# Fitting an antibody Fv to an acidic site on a DUF2795 protein

A helical leucine, with acidic residues close on either side, stands out at the site on our target, a DUF2795 domain-containing protein from Burkholderiaceae.

Target sequence: MTASDIPGESIDLQIADLLSEVKFPTNKDALVDAAREAGASNEVLAMLDSMPEQDYVDIESVTRLIGGNYGPGLGI

The binder is an antibody Fv with a heavy chain (HC) and a light chain (LC), each numbered sequentially.

Starting design: VH: QVQLQESGPGLVAPSQSLSITCTVSGFKLTRFNINWVRQPPGKGLEWLGMILKDGDTSYNSALKSRLSISKDNSKSQVFLKMNSLHTDDTARYYCARELLKLLTYWGQGTTLTVSS VL: DIVLTQSPASLSASVGETVTITCRASGNIGESLAWYQQKQGKSPQLLVYSVYKFLDGVPSRFSGSGSGTQYSLKINSLQPEDFGSYYCQHYENNRFTFGGGTKLEIK

All structures, and all verdicts on whether binding rises, falls or holds, are computed rather than measured. Each step modifies the running best and is compared with it. Residues marked HC or LC belong to the binder, and all others to the target.

## 1. HC F32Y

HC Phe32, in CDR-H1, rests against Ser20. With tyrosine there, predicted binding is essentially unchanged. The added hydroxyl allows a hydrogen bond to Asp17, but the Ser20 contact goes, so the two effects may cancel. The starting design stays.

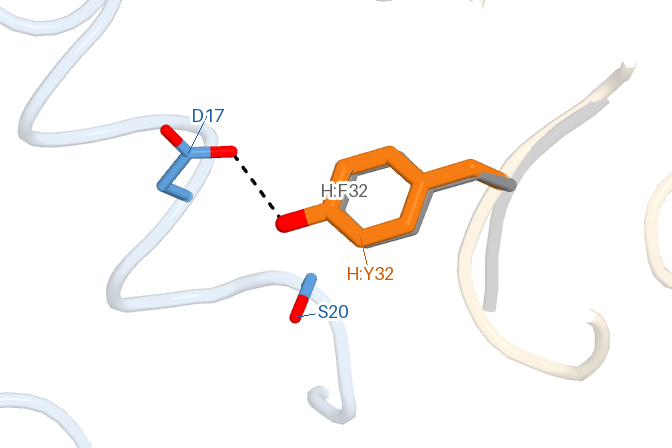
HC F32Y near Asp17 and Ser20, with the old binder overlaid on the new pose: old side chain gray, new one orange, target residues blue. Here and below, any dashes link polar atoms that lie close in one sampled model; the discussion ignores those that don't recur across predictions.

## 2. LC D56L

LC Asp56, in CDR-L2, lies against Gly8, and their backbones share a hydrogen bond. The leucine variant is predicted to bind worse and has no reliable pose. Leucine could still make a backbone bond, so the loss suggests that this spot prefers a polar side chain.

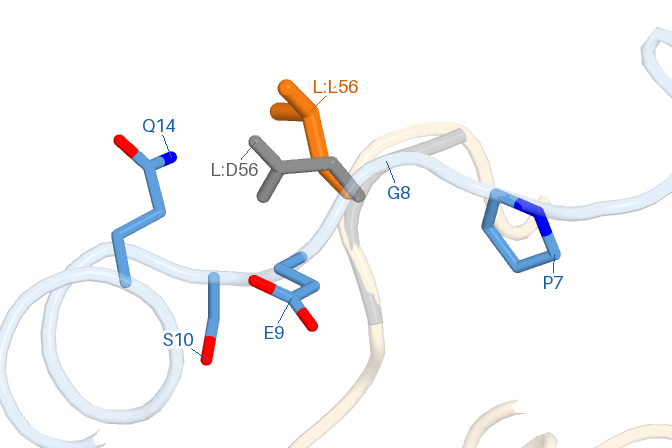
LC D56L beside Pro7, Gly8, Glu9, Ser10 and Gln14.

## 3. HC F32R and HC K101F

HC Phe32 touches Ser20, while HC Lys101, in CDR-H3, forms a salt bridge with Glu60. Replacing both brings a large predicted loss. The complex cannot be placed with confidence. Phenylalanine cannot pair with the Glu60 charge, a plausible cause, but the arginine may also contribute.

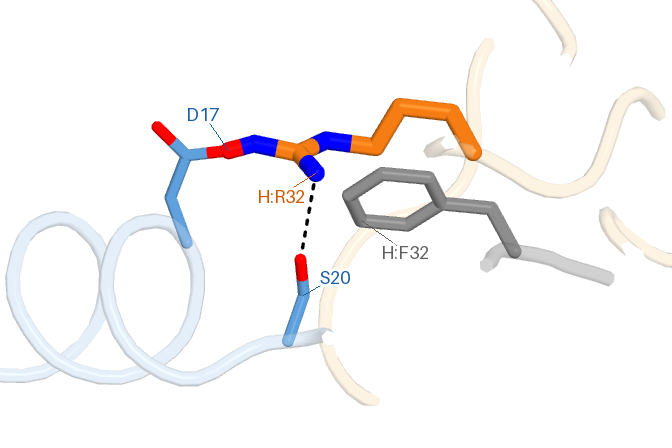
HC F32R with Asp17 and Ser20.

## 4. HC Y105L and LC Y49L

HC Tyr105, in CDR-H3, only grazes Glu9. LC Tyr49, in the framework, hydrogen-bonds to Ser10 and Asp12 and presses against Asp12 and Leu13. Predicted binding is weaker with the two leucines, and the pose is uncertain. Losing the ring and hydroxyl of LC Tyr49 seems the likelier cause, though the pair cannot be separated.

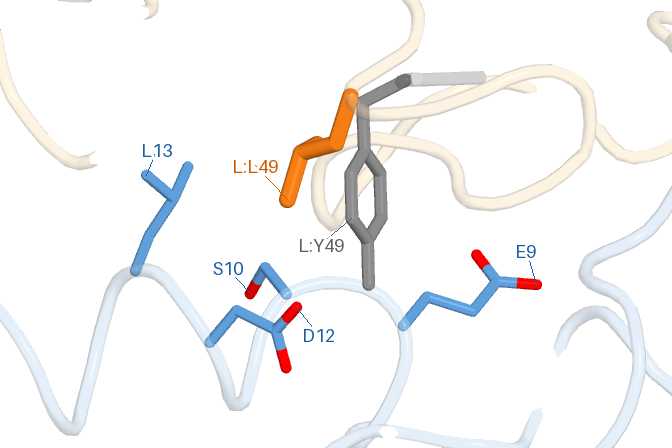
LC Y49L among Glu9, Ser10, Asp12 and Leu13.

## 5. LC F54Y

LC Phe54, in CDR-L2, makes only glancing contact with Ser10. Tyrosine gives a predicted gain, and this design becomes the running best. LC Tyr54 lies along Asn69, Tyr70 and Gly71 and forms a backbone-to-backbone hydrogen bond with Asn69. Engaging the target's C-terminal tail probably explains the gain, although these contacts do not show why the hydroxyl matters.

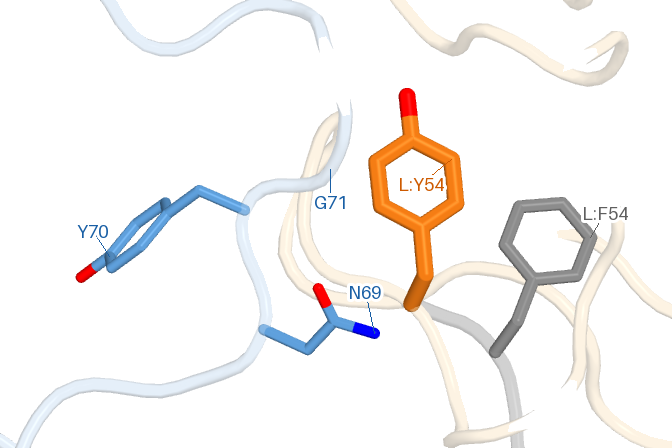
LC F54Y with Asn69, Tyr70 and Gly71.

## 6. HC L99F and HC Y105L

HC Leu99, in CDR-H3, sits against Leu13, Ala16 and Asp17, and HC Tyr105 skims Glu9. The double variant is expected to be a much weaker binder. No dependable pose emerges. A rigid phenyl ring may crowd the helix, but HC Y105L has now featured in two losses and could be responsible.

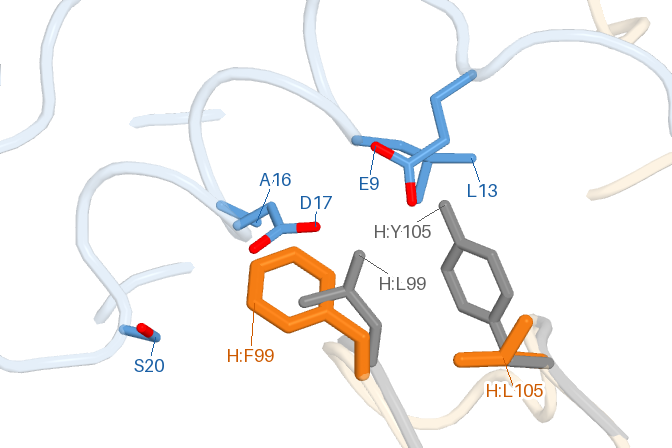
HC L99F and HC Y105L overlaid on the earlier pose, near Glu9, Leu13, Ala16, Asp17 and Ser20.

## 7. HC F32D and LC D56W

The residues replaced are HC Phe32, next to Ser20, and LC Asp56, backbone-bonded to Gly8. Predicted binding is sharply reduced, leaving the pose unresolved. Either replacement could be at fault: aspartate brings negative charge toward Asp17, and tryptophan puts bulk where leucine has already fared poorly.

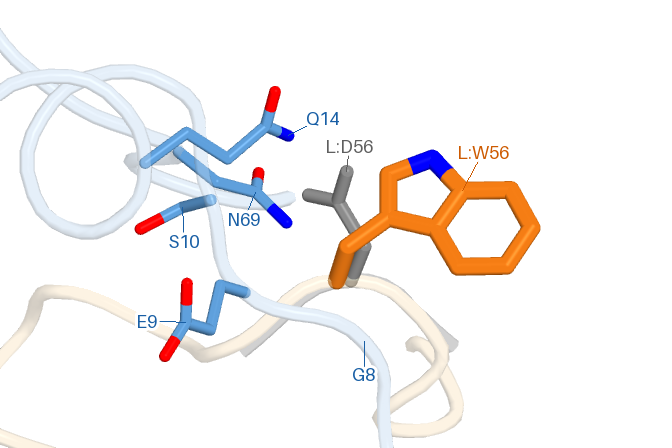
LC D56W overlaid on the earlier pose, beside Gly8, Glu9, Ser10, Gln14 and Asn69.

## 8. HC L99D

HC Leu99, which covers Leu13, Ala16 and Asp17, is now replaced alone. The aspartate variant is predicted to bind far worse. Without a trustworthy pose we can only infer the reason, but a carboxylate here would probably repel Asp17 and be costly to shield from water.

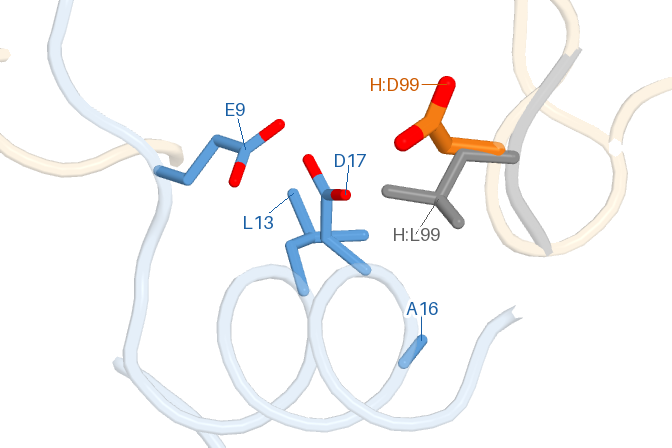
HC L99D overlaid on the earlier pose, with Glu9, Leu13, Ala16 and Asp17.

## 9. HC L99N

The same leucine, on Leu13, Ala16 and Asp17, becomes asparagine. Predicted binding is stronger, and the replacement joins the running best. HC Asn99 hydrogen-bonds to Asp17 and to the Leu13 backbone. Elsewhere, LC Asp56 gains a hydrogen bond to Asn69, and HC Leu100 loses contact with Glu60.

Compare step 8. Asparagine and aspartate are nearly the same shape, but the amide is neutral and donates hydrogen bonds, which likely suits a position facing a carboxylate.

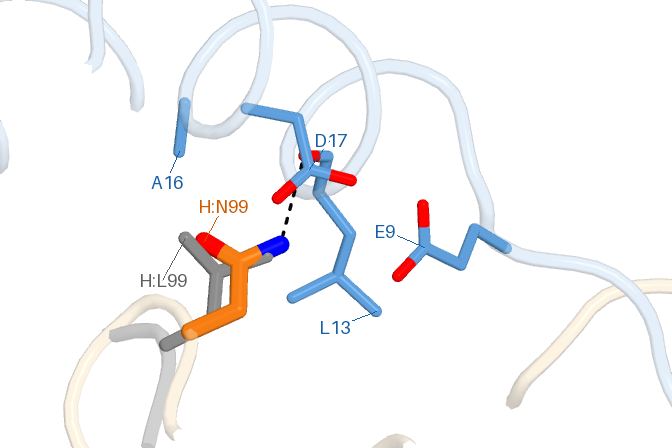
HC L99N with Glu9, Leu13, Ala16 and Asp17.

## 10. HC K101L and LC Y52V

HC Lys101 pairs with Glu60, and LC Tyr52, in CDR-L2, brushes Asn69 and Tyr70. The result is a large predicted loss, with no convincing pose. As in step 3, the salt bridge is removed, but losing the aromatic ring beside the tail may matter too.

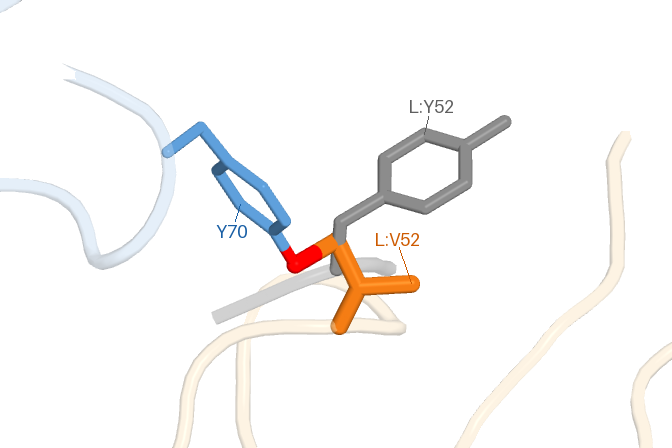
LC Y52V next to Tyr70.

## 11. LC Y54F

LC Tyr54 lies on Asn69, Tyr70 and Gly71, with backbone hydrogen bonding to Asn69. On returning to phenylalanine, predicted binding is reduced. The residue again just grazes Ser10, and LC Ser60 loses contact with Pro72. This mirrors step 5 and supports the inference that tyrosine helps hold the tail.

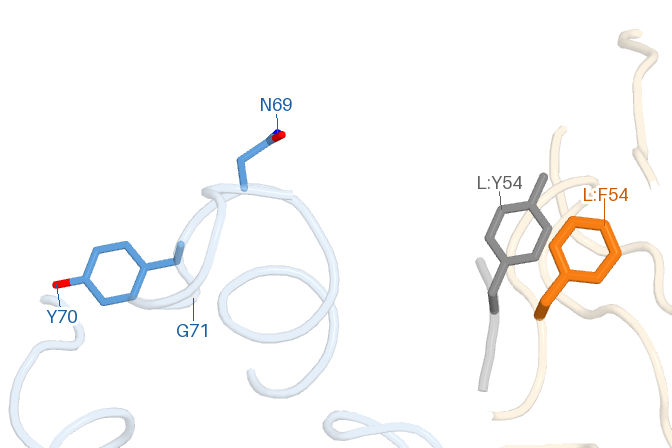
LC Y54F with Asn69, Tyr70 and Gly71.

## 12. HC R31N

HC Arg31, in CDR-H1, leans on Glu21 and forms a salt bridge with it. The asparagine variant is expected to be a stronger binder and becomes the running best. HC Asn31 touches Ser20 and Glu21 and hydrogen-bonds to the latter, while HC Lys28 takes over the salt bridge. HC Asn99 loses its bond to Asp17. The shorter residue may help by fitting closely while a neighbor supplies the charge.

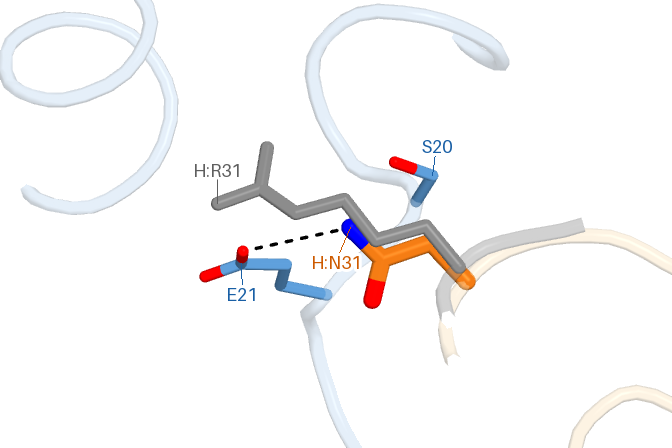
HC R31N with Ser20 and Glu21.

## 13. HC F32Y and LC D56N

HC Phe32 now touches Asp17 and Ser20. LC Asp56 contacts Gly8 and Ser10 and retains its backbone bond to Gly8. Predicted binding is improved, and both replacements are carried forward.

HC Tyr32 hydrogen-bonds to Asp17 while staying on Ser20. LC Asn56 keeps the Gly8 bond, touches Gly75, and hydrogen-bonds to Asn69 and the Glu9 backbone. HC Asn99 regains its Asp17 bond and rests on Leu13, and LC Tyr54 shifts its packing from Asn69 to Pro72. Removing a negative charge near Glu9 plausibly helps. However, HC F32Y was neutral only in a different background, so neither replacement can take sole credit.

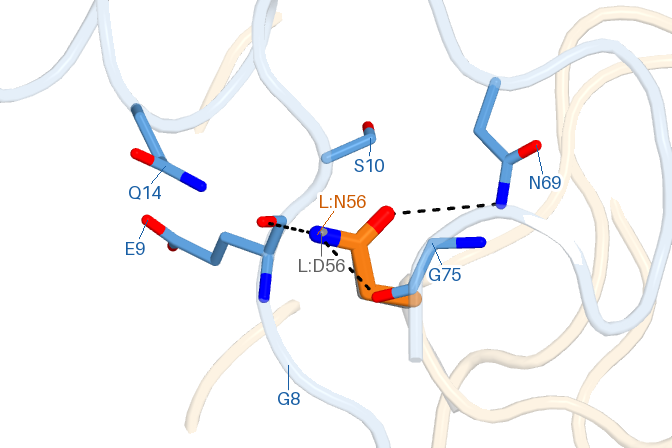
LC D56N among Gly8, Glu9, Ser10, Gln14, Asn69 and Gly75.

## 14. HC K101L and LC L55I

HC Lys101 bridges to Glu60, and LC Leu55, in CDR-L2, rests on Pro7 and Gly8. Predicted binding is much weaker. HC Leu101 hardly reaches Glu60, and LC Ile55 keeps Gly8 but loses Pro7. New contacts from LC Tyr54 to Asn69 and LC Asn56 to Ser10 evidently do not compensate. Every variant lacking HC Lys101 has fared badly, which implicates the salt bridge, although each carried a second replacement.

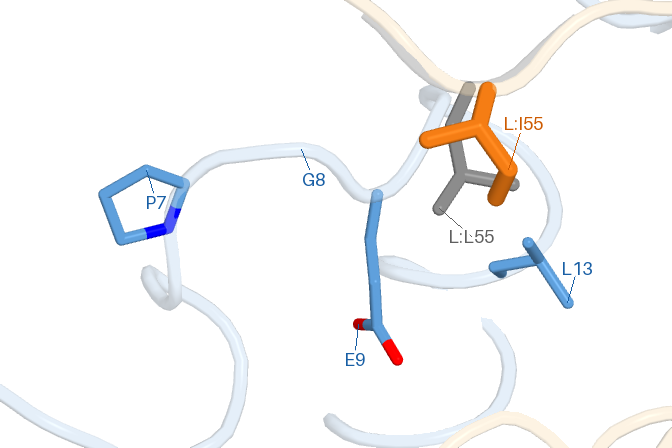
LC L55I with Pro7, Gly8, Glu9 and Leu13.

## 15. HC R97Y

HC Arg97, in CDR-H3, forms a salt bridge with Asp17. Tyrosine produces a large predicted loss, and no clear pose is found. Because this is a single replacement, the arginine itself matters, most likely because a hydroxyl cannot stand in for its positive charge.

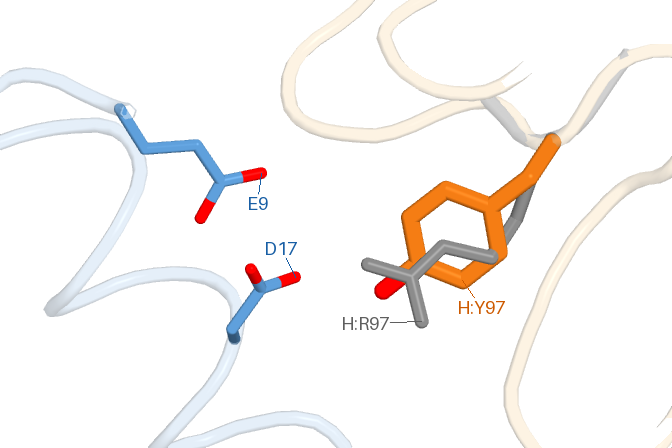
HC R97Y overlaid on the earlier pose, with Glu9 and Asp17.

## 16. HC L100V

HC Leu100, in CDR-H3, nestles among Asp12, Leu13, Ala16, Ile59 and Thr63. The valine variant is predicted to bind worse. HC Val100 touches only Leu13 and Glu60, apparently too short to fill the space between the helices.

Other contacts rearrange: HC Asn99 and HC Thr104 hydrogen-bond to Glu9, and HC Leu102 meets Leu13. Meanwhile, HC Asn99 no longer packs against Leu13, LC Asn56 leaves Gly75, and LC Val58 loses its backbone bond to Gly73.

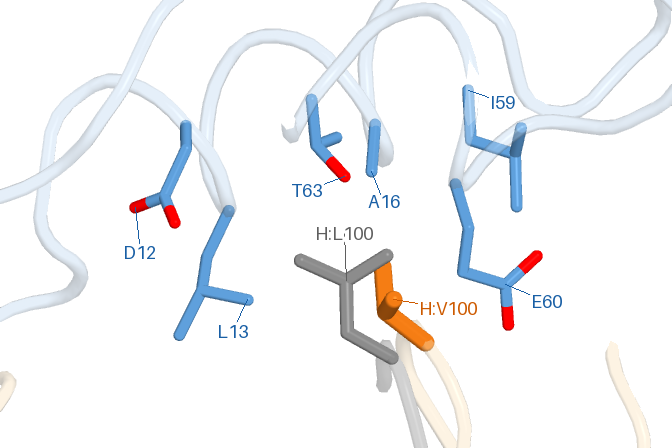
HC L100V among Asp12, Leu13, Ala16, Ile59, Glu60 and Thr63.

## What this target wants

The overall best is the design from step 13, carrying HC R31N, F32Y and L99N with LC F54Y and D56N. It is predicted to bind far better than the start, and its interface is modelled with confidence.

Final design: VH: QVQLQESGPGLVAPSQSLSITCTVSGFKLTNYNINWVRQPPGKGLEWLGMILKDGDTSYNSALKSRLSISKDNSKSQVFLKMNSLHTDDTARYYCARENLKLLTYWGQGTTLTVSS VL: DIVLTQSPASLSASVGETVTITCRASGNIGESLAWYQQKQGKSPQLLVYSVYKYLNGVPSRFSGSGSGTQYSLKINSLQPEDFGSYYCQHYENNRFTFGGGTKLEIK

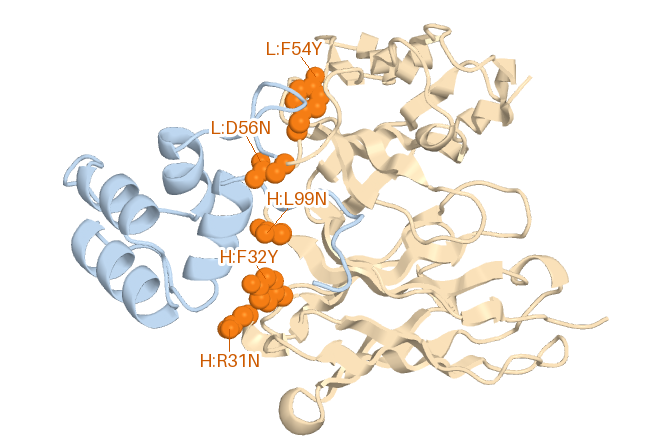
The final complex, with the target pale blue, the binder pale orange and side chains that differ from the start as orange spheres.

The predictions favor positive charges facing the target's acids. The evidence is clearest for HC Arg97 at Asp17 and suggestive for HC Lys101 at Glu60. HC Lys28 at Glu21 and LC Lys53 at Asp12 complete the pattern, though neither was varied.

Between the helices, the predictions favor the reach of leucine at HC 100, with LC Tyr49 also covering Leu13. Around this core they favor neutral hydrogen-bonding side chains: asparagine at HC 31 and HC 99 and, as a pair, HC Tyr32 and LC Asn56. In CDR-L2, LC Tyr54 engages the tail, while LC Leu55 rests on the N-terminal loop.

The changes to avoid, by these predictions, are negative charge near Asp17, greasy side chains at LC 56, phenylalanine at LC 54, shortening HC Leu100, and giving up a salt bridge that no neighbor can take over.